Engineer: The target, a DUF2185 domain-containing protein from Frondihabitans, offers a site built largely of loops and strands, where nonpolar patches lie among charged and polar groups. How does a helical minibinder of 67 residues satisfy both?

The target sequence is MKNPFSRKKPAPEAPAALGTAANPMPYAKARPFKLSAEEIVDLGVPRSGCLATNRIVIDGAPIAFAQRDRDRVAPEDSGWRFFAGDEDDAYMDDVDNHGVYSLNTIANYDRIIIPILDAPPGTAWVREGDALIPDPMGYTENRD

The starting binder is PKSYVERLKENAKSAIEHNPPGQAEVIGILIYFIERIIKDDEKEGKLSKEEIAELRELIEYLKSKQR

The predicted pose of the binder on its target:
């Protein structure tokens, strides 16, 4: 199945400037997170940060696309970016739809990511049933 | 209405509470983004002197939460 979240538009300048948006924090301004803090348990995944969209953490959508960027924003950043796969260009361009999370938090939202977390930077993954598999379209380099 | 710094502090508290394992890593990434905003503004000049001071205050708040 082709990932409808195309890489025809690399992450906008705003992901390198995600922190220049009005809301650089993983915070849903209008709606609460799908999971409560009490529902987030330690799954034993690597201690590192990542980016994810509100489709996952607010709406609870399954993760259908992931990639591990070579260009990390900080030493604490794993390079992982997670998407529901149905985010259109306008959604992706709005920095308020993105947030910073621990890998553990996103794994609590969708355990499908756990087996791929050790994959190297420069890899991309798509959902096929109950697993994330290498994206046949391959990895797309983001710009700084 | 809440100030820019008050909003960002509230957002930082929510991020800290929502990421119990890995809070320090999330805070570290957020500090980097805010430092990047200030650095990029040196070329653009779009933020007021007061807004830059508020961003620096937020950085110190986040650093206090890492310790």
């Amino acid at each position: 199945m082709k990932n409808p979240f195309s890489r025809k538009k690399p992450a906008p300048e705003a992901p390198a400037a995600l922190g220049t948006a009005a809301n650089p924090m993983p915070y849903a301004k209008a709606r609460p997170f799908k999971l409560s803090a009490e529902e987030i348990v330690d799954l034993g995944v690597p201690r590192s940060g990542c980016l994810a969209t509100n489709r996952i953490v607010i709406d609870g959508a399954p993760i259908a696309f992931a990639q591990r960027d070579r260009d990390r924003v900080a030493p604490e950043d794993s390079g992982w970016r997670f998407f529901a796969g149905d985010e259109d260009d306008a959604y992706m361009d709005d920095v308020d739809n993105h947030g910073v999370y621990s890998l553990n938090t996103i794994a609590n939202y969708d355990r499908i990511i756990i087996p791929i977390l050790d994959a190297p930077p420069g890899t991309a993954w798509v959902r096929e049933g109950d697993a994330l598999i290498p994206d046949p379209m391959g990895y797309t380099e983001n710009r700084d | 209405p809440k100030s820019y710094v008050e909003r960002l502090k509230e957002n930082a508290k929510s991020a800290i509470e929502h990421n119990p394992p890995g809070q320090a890593e999330v805070i570290g990434i957020l500090i980097y983004f805010i430092e990047r905003i200030i650095k990029d503004d040196e070329k653009e000049g779009k933020l007021s002197k007061e807004e830059i001071a508020e961003l620096r205050e937020l950085i110190e708040y986040l650093k206090s939460k890492q310790r």

Analyst: Every structure and outcome here is computed, and none is measured in an assay. Initially, the binder's His18 and Asn19 hydrogen-bond to the target's Thr105, while Val26, Ile29 and Phe33 on its second helix cover the target's Val100. This design is our reference until a candidate improves on it.

Engineer: Will Ile34Ala/Ile37Leu let the binder engage the target more strongly?

Analyst: No, about as strongly, by prediction. Both mutations lie on the second helix. Position 34 has no steady contact either way, and Leu37 rests on the target's Gly19 and Thr20, where isoleucine only grazed Thr20. The reference stays.

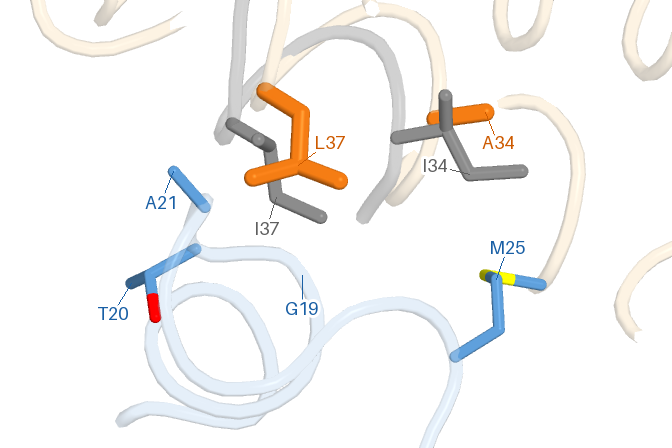
Ile34Ala/Ile37Leu near the target's Gly19 and Thr20, with old side chains gray, new ones orange and target residues blue. In every panel, a dashed line is a polar contact in that particular model; only those that persist from model to model count as bonds in the text.

Engineer: Would you expect Arg7Leu to help?

Analyst: No, predicted engagement seems unaffected. Neither side chain at this first-helix position holds a steady target contact, so we keep arginine.

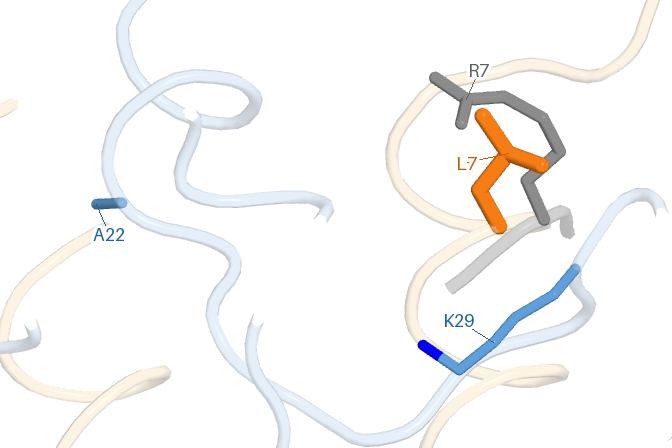
Arg7Leu beside the target's Ala22 and Lys29.

Engineer: Is Glu25Ile deleterious to binding?

Analyst: Yes, in the model, so it is dropped. Glu25, early in the second helix, lies against the target's Arg47, Ser48 and Glu76. Isoleucine keeps only Arg47 and Ser48, and the binder's Pro21 loses its backbone hydrogen bond to target Ser102. A carboxylate probably suits these polar surroundings better.

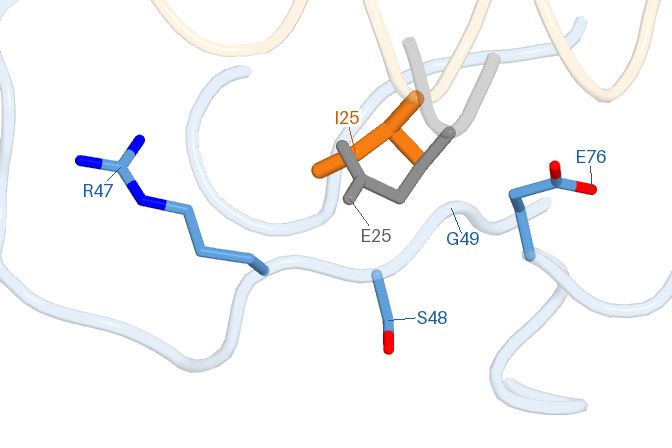
Glu25Ile with the target's Arg47, Ser48 and Glu76.

Engineer: If I introduce Arg7Gln/Arg36Met, does binding go down?

Analyst: No, it is predicted to hold steady. Neither arginine has a lasting contact, nor does Gln7, and Met36 on the second helix just brushes the target's Gly19. Elsewhere, packing is gained and backbone hydrogen bonds are lost. The reference stands.

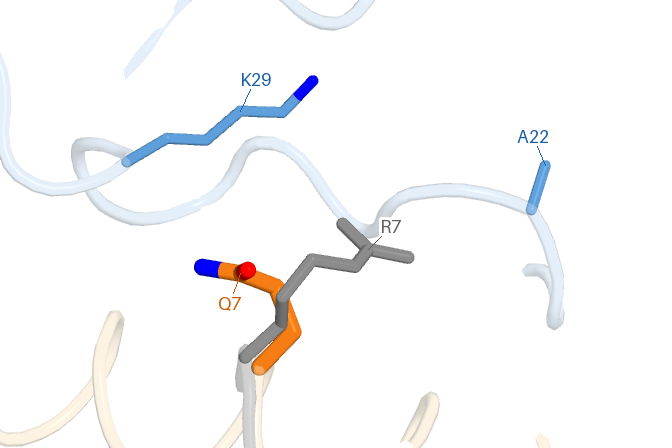
Arg7Gln near the target's Ala22 and Lys29.

Engineer: What happens to affinity with Phe33Ile?

Analyst: Predicted affinity rises, making this the reference. On the second helix, phenylalanine touches the target's Leu18, Val73 and Val100. Isoleucine keeps Val73 and trades the others for Gly19 and Met25, while the binder's Tyr4 reaches target Pro24. A smaller hydrophobic group may let the target's N-terminal stretch settle better.

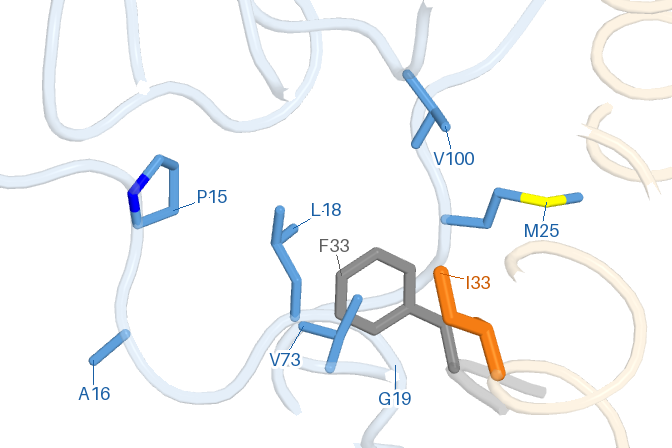
Phe33Ile among the target's Leu18, Gly19, Met25, Val73 and Val100.

Engineer: Is the Leu30Ile variant expected to keep, gain or lose binding?

Analyst: It is expected to keep it. This second-helix position loses its contact with the target's Met25, while the binder's Asn19 gains a hydrogen bond to target Ser102. The two may offset each other, and Leu30 stays.

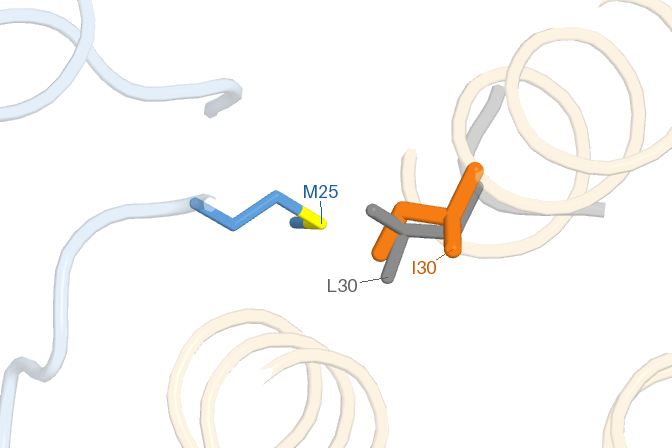
Leu30Ile beside the target's Met25.

Engineer: Will Gly22Leu strengthen engagement?

Analyst: No, the model has it weakening. Gly22, in the loop between the first two helices, lightly touches the target's Arg47 and Ser102. Leucine presses on Arg47 and Asn104, and the binder's His18 loses its backbone hydrogen bond to target Thr105. Nonpolar bulk seems ill suited to this polar spot, so we discard it.

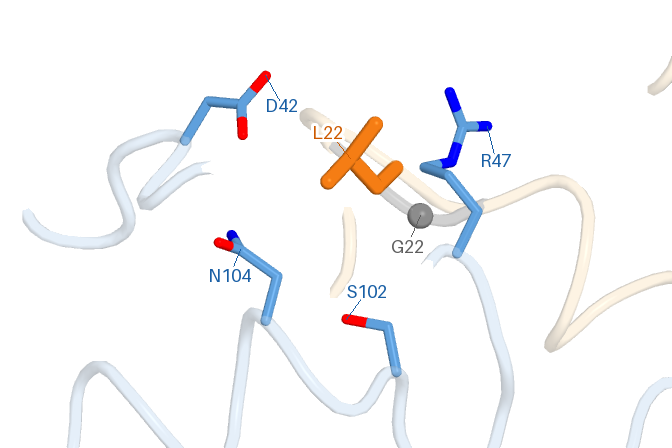
Gly22Leu with the target's Arg47, Ser102 and Asn104.

Engineer: Would you expect Ile29His to help?

Analyst: No, it is predicted to hinder engagement. Ile29, on the second helix, sits among the target's Gly49, Ala74, Glu76, Asp77 and Val100. Histidine exchanges Gly49 and Glu76 for Cys50 and Val73. A flat, polar ring probably fits less well than an aliphatic chain, so isoleucine remains.

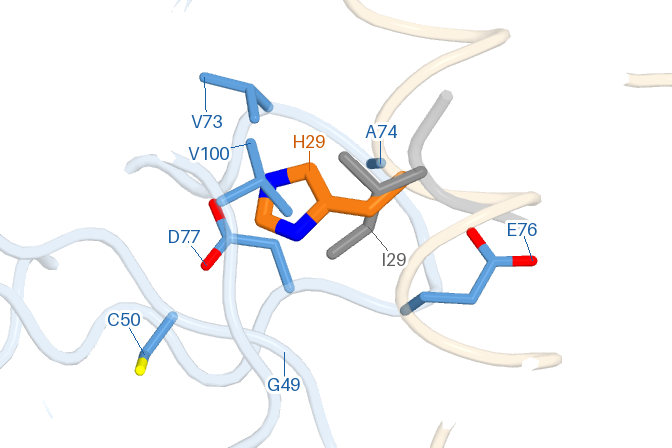
Ile29His among the target's Gly49, Cys50, Val73, Ala74, Glu76, Asp77 and Val100.

Engineer: Is Gly22Val deleterious?

Analyst: Yes, by prediction, and it is set aside. Valine loses even glycine's light contacts. The binder's Pro21 leaves the target's Asp42 and Asn104, and the backbone bond from binder His18 to target Thr105 goes again. A branched hydrophobic residue may distort the loop.

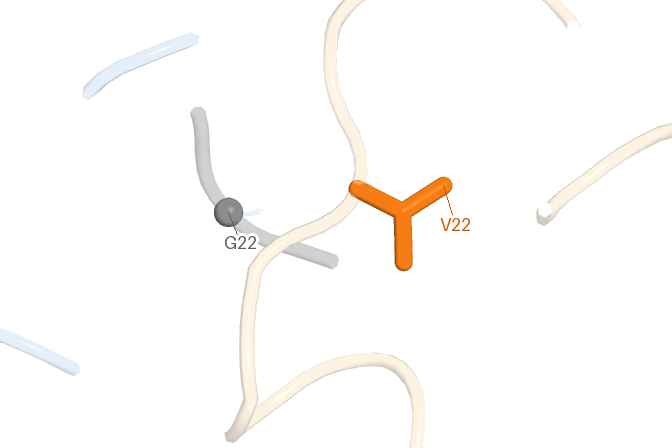
Gly22Val, with the old binder laid onto the new pose and no target residue close enough to draw.

Engineer: With Asp40Phe/Glu44Phe, does binding go down?

Analyst: Yes, predicted binding drops, so the reference holds. These acids late in the second helix skim the target's Gly19, Thr20 and Ala21. Phe40 meets target Ala14 instead, and Phe44 finds no steady partner. The pose shifts, and the binder's Tyr4 and Ile37 lose their packing. Neither mutation can be blamed alone.

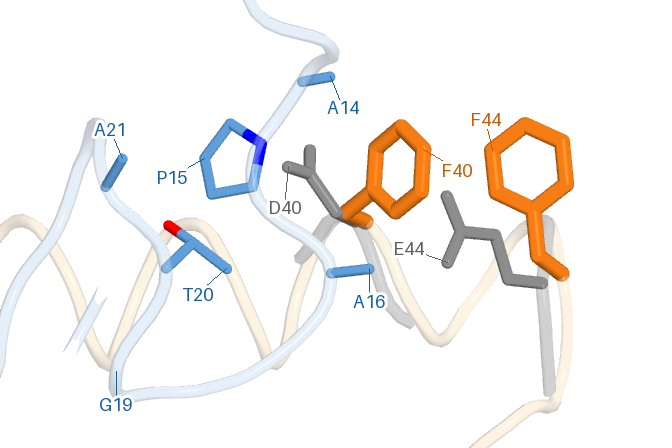
Asp40Phe/Glu44Phe near the target's Ala14, Gly19, Thr20 and Ala21.

Engineer: What happens to affinity with Ile37Arg?

Analyst: Computed affinity holds steady. Arginine gives up isoleucine's packing on the target's Gly19 and Thr20, which suggests those contacts contribute little. We stay with Ile37.

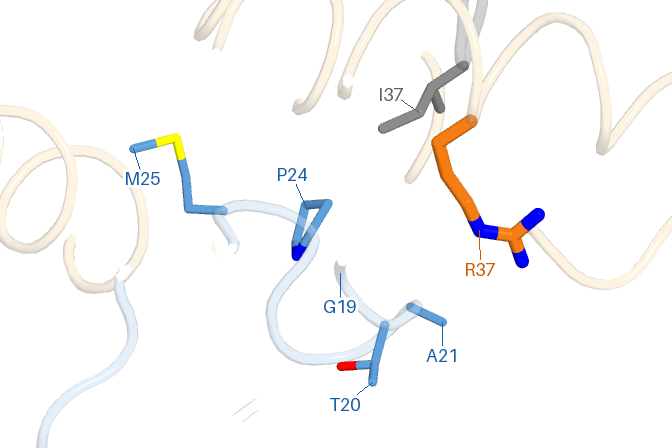
Ile37Arg near the target's Gly19 and Thr20.

Engineer: Should Gly22Asp keep, gain or lose binding?

Analyst: It is predicted to gain, and becomes the reference. Aspartate packs against the target's Arg47 and Ser102, which glycine only grazed, and forms a salt bridge with Arg47. The binder's Pro21 adds a backbone hydrogen bond to Arg47, and its Asn19 bonds to Ser102. The loop apparently accepts a side chain that complements the nearby charge.

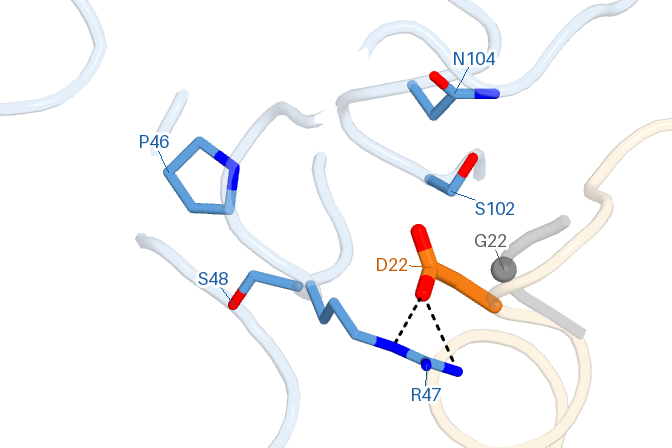
Gly22Asp with the target's Arg47 and Ser102.

Engineer: Will Arg36Leu make the binder engage more strongly?

Analyst: No, less strongly in the model, so arginine stays. In this reference, Arg36 hydrogen-bonds to the backbone of the target's Leu18, whereas leucine has no steady contact. Losing that bond may explain the drop, since methionine was tolerated in an earlier candidate whose reference lacked it.

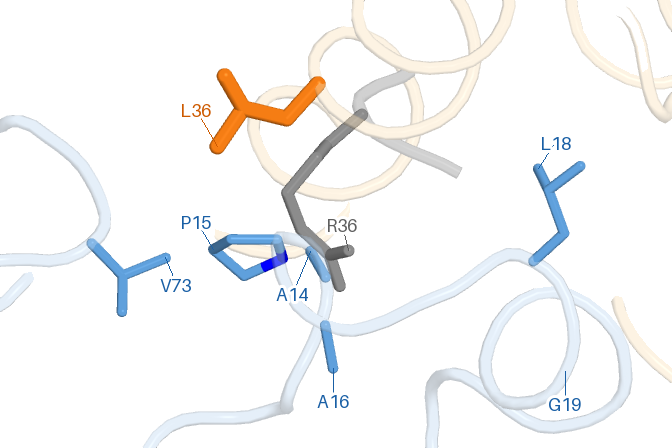
Arg36Leu near the target's Leu18 and Gly19.

Engineer: Would you expect Tyr4Lys/Asn11Gln to help?

Analyst: Yes, the prediction says it should, and the pair joins the reference. Both lie on the first helix. Lys4 gives up tyrosine's packing on the target's Pro24 and its hydrogen bond to the Ala21 backbone. Asn11 only brushed target Tyr27, while the longer Gln11 hydrogen-bonds to the backbone of target His98. That bond may contribute, but no candidate separates the mutations.

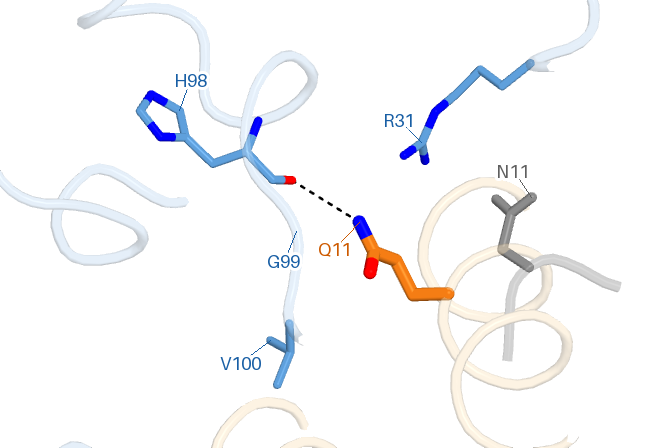
Asn11Gln near the target's His98, with the old binder laid onto the new pose.

Engineer: Is Pro21Lys deleterious?

Analyst: Yes, severely so by prediction, and it is rejected. Proline rests on the target's Asp42. Lysine moves to Ile40 and Val41, keeping the backbone bond to Arg47. The binder's Pro20 loses its backbone bond to target Asn104, and its Asn19 stops packing on Ser102. Proline's rigidity probably holds the loop in shape.

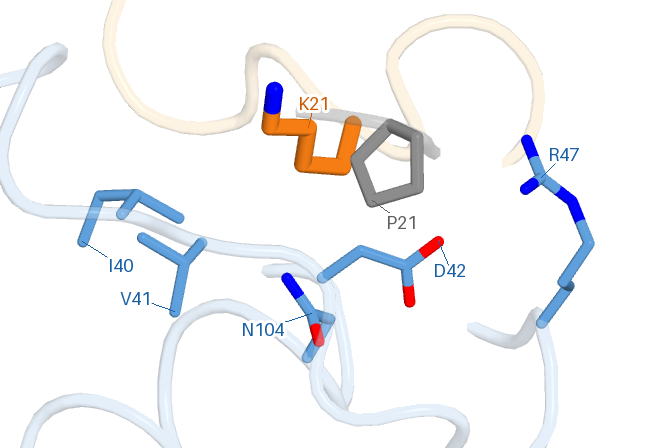
Pro21Lys with the target's Ile40, Val41, Asp42 and Arg47.

Engineer: If I introduce Gly28Tyr, does binding go down?

Analyst: No, modelled binding holds steady. Tyrosine on the second helix leans on the target's Glu76, which glycine scarcely reached, and the pose shifts. The added contact brings no clear benefit, so glycine stays.

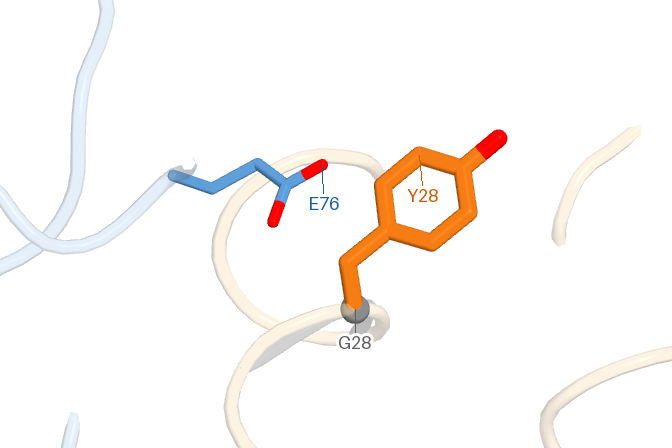
Gly28Tyr beside the target's Glu76, with the old binder laid onto the new pose.

Engineer: Which design comes out best?

Analyst: The one carrying Tyr4Lys/Asn11Gln/Gly22Asp/Phe33Ile. It is predicted to bind far better than the start, with a confidently modelled interface.

Its sequence is PKSKVERLKEQAKSAIEHNPPDQAEVIGILIYIIERIIKDDEKEGKLSKEEIAELRELIEYLKSKQR

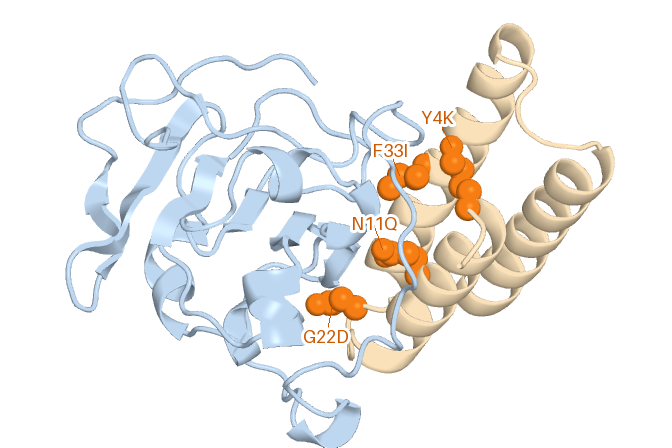
The final complex, target pale blue and binder pale orange, with side chains that differ from the start as orange spheres.

Engineer: So what does this target want from a binder?

Analyst: The predictions favor a firmly shaped polar loop beside an aliphatic helix face. The binder's His18 and Asn19 supply hydrogen bonds to the target's Ser102, Thr105 and Tyr109. Binder Pro21 appears to brace the loop, and the acids Asp22 and Glu25 flank target Arg47. On the second helix, Val26 and Ile29 cover target Val100, and a compact Ile33 meets target Val73.

On the first helix, Gln11, favored together with Lys4, reaches the target's His98 backbone. Binder Arg7 now forms a salt bridge with target Asp96, so its earlier tolerance may no longer hold.

The predictions argue against hydrophobic residues at binder positions 22 and 25, histidine at 29, leucine at 36, paired phenylalanines at 40 and 44, and above all lysine in place of Pro21.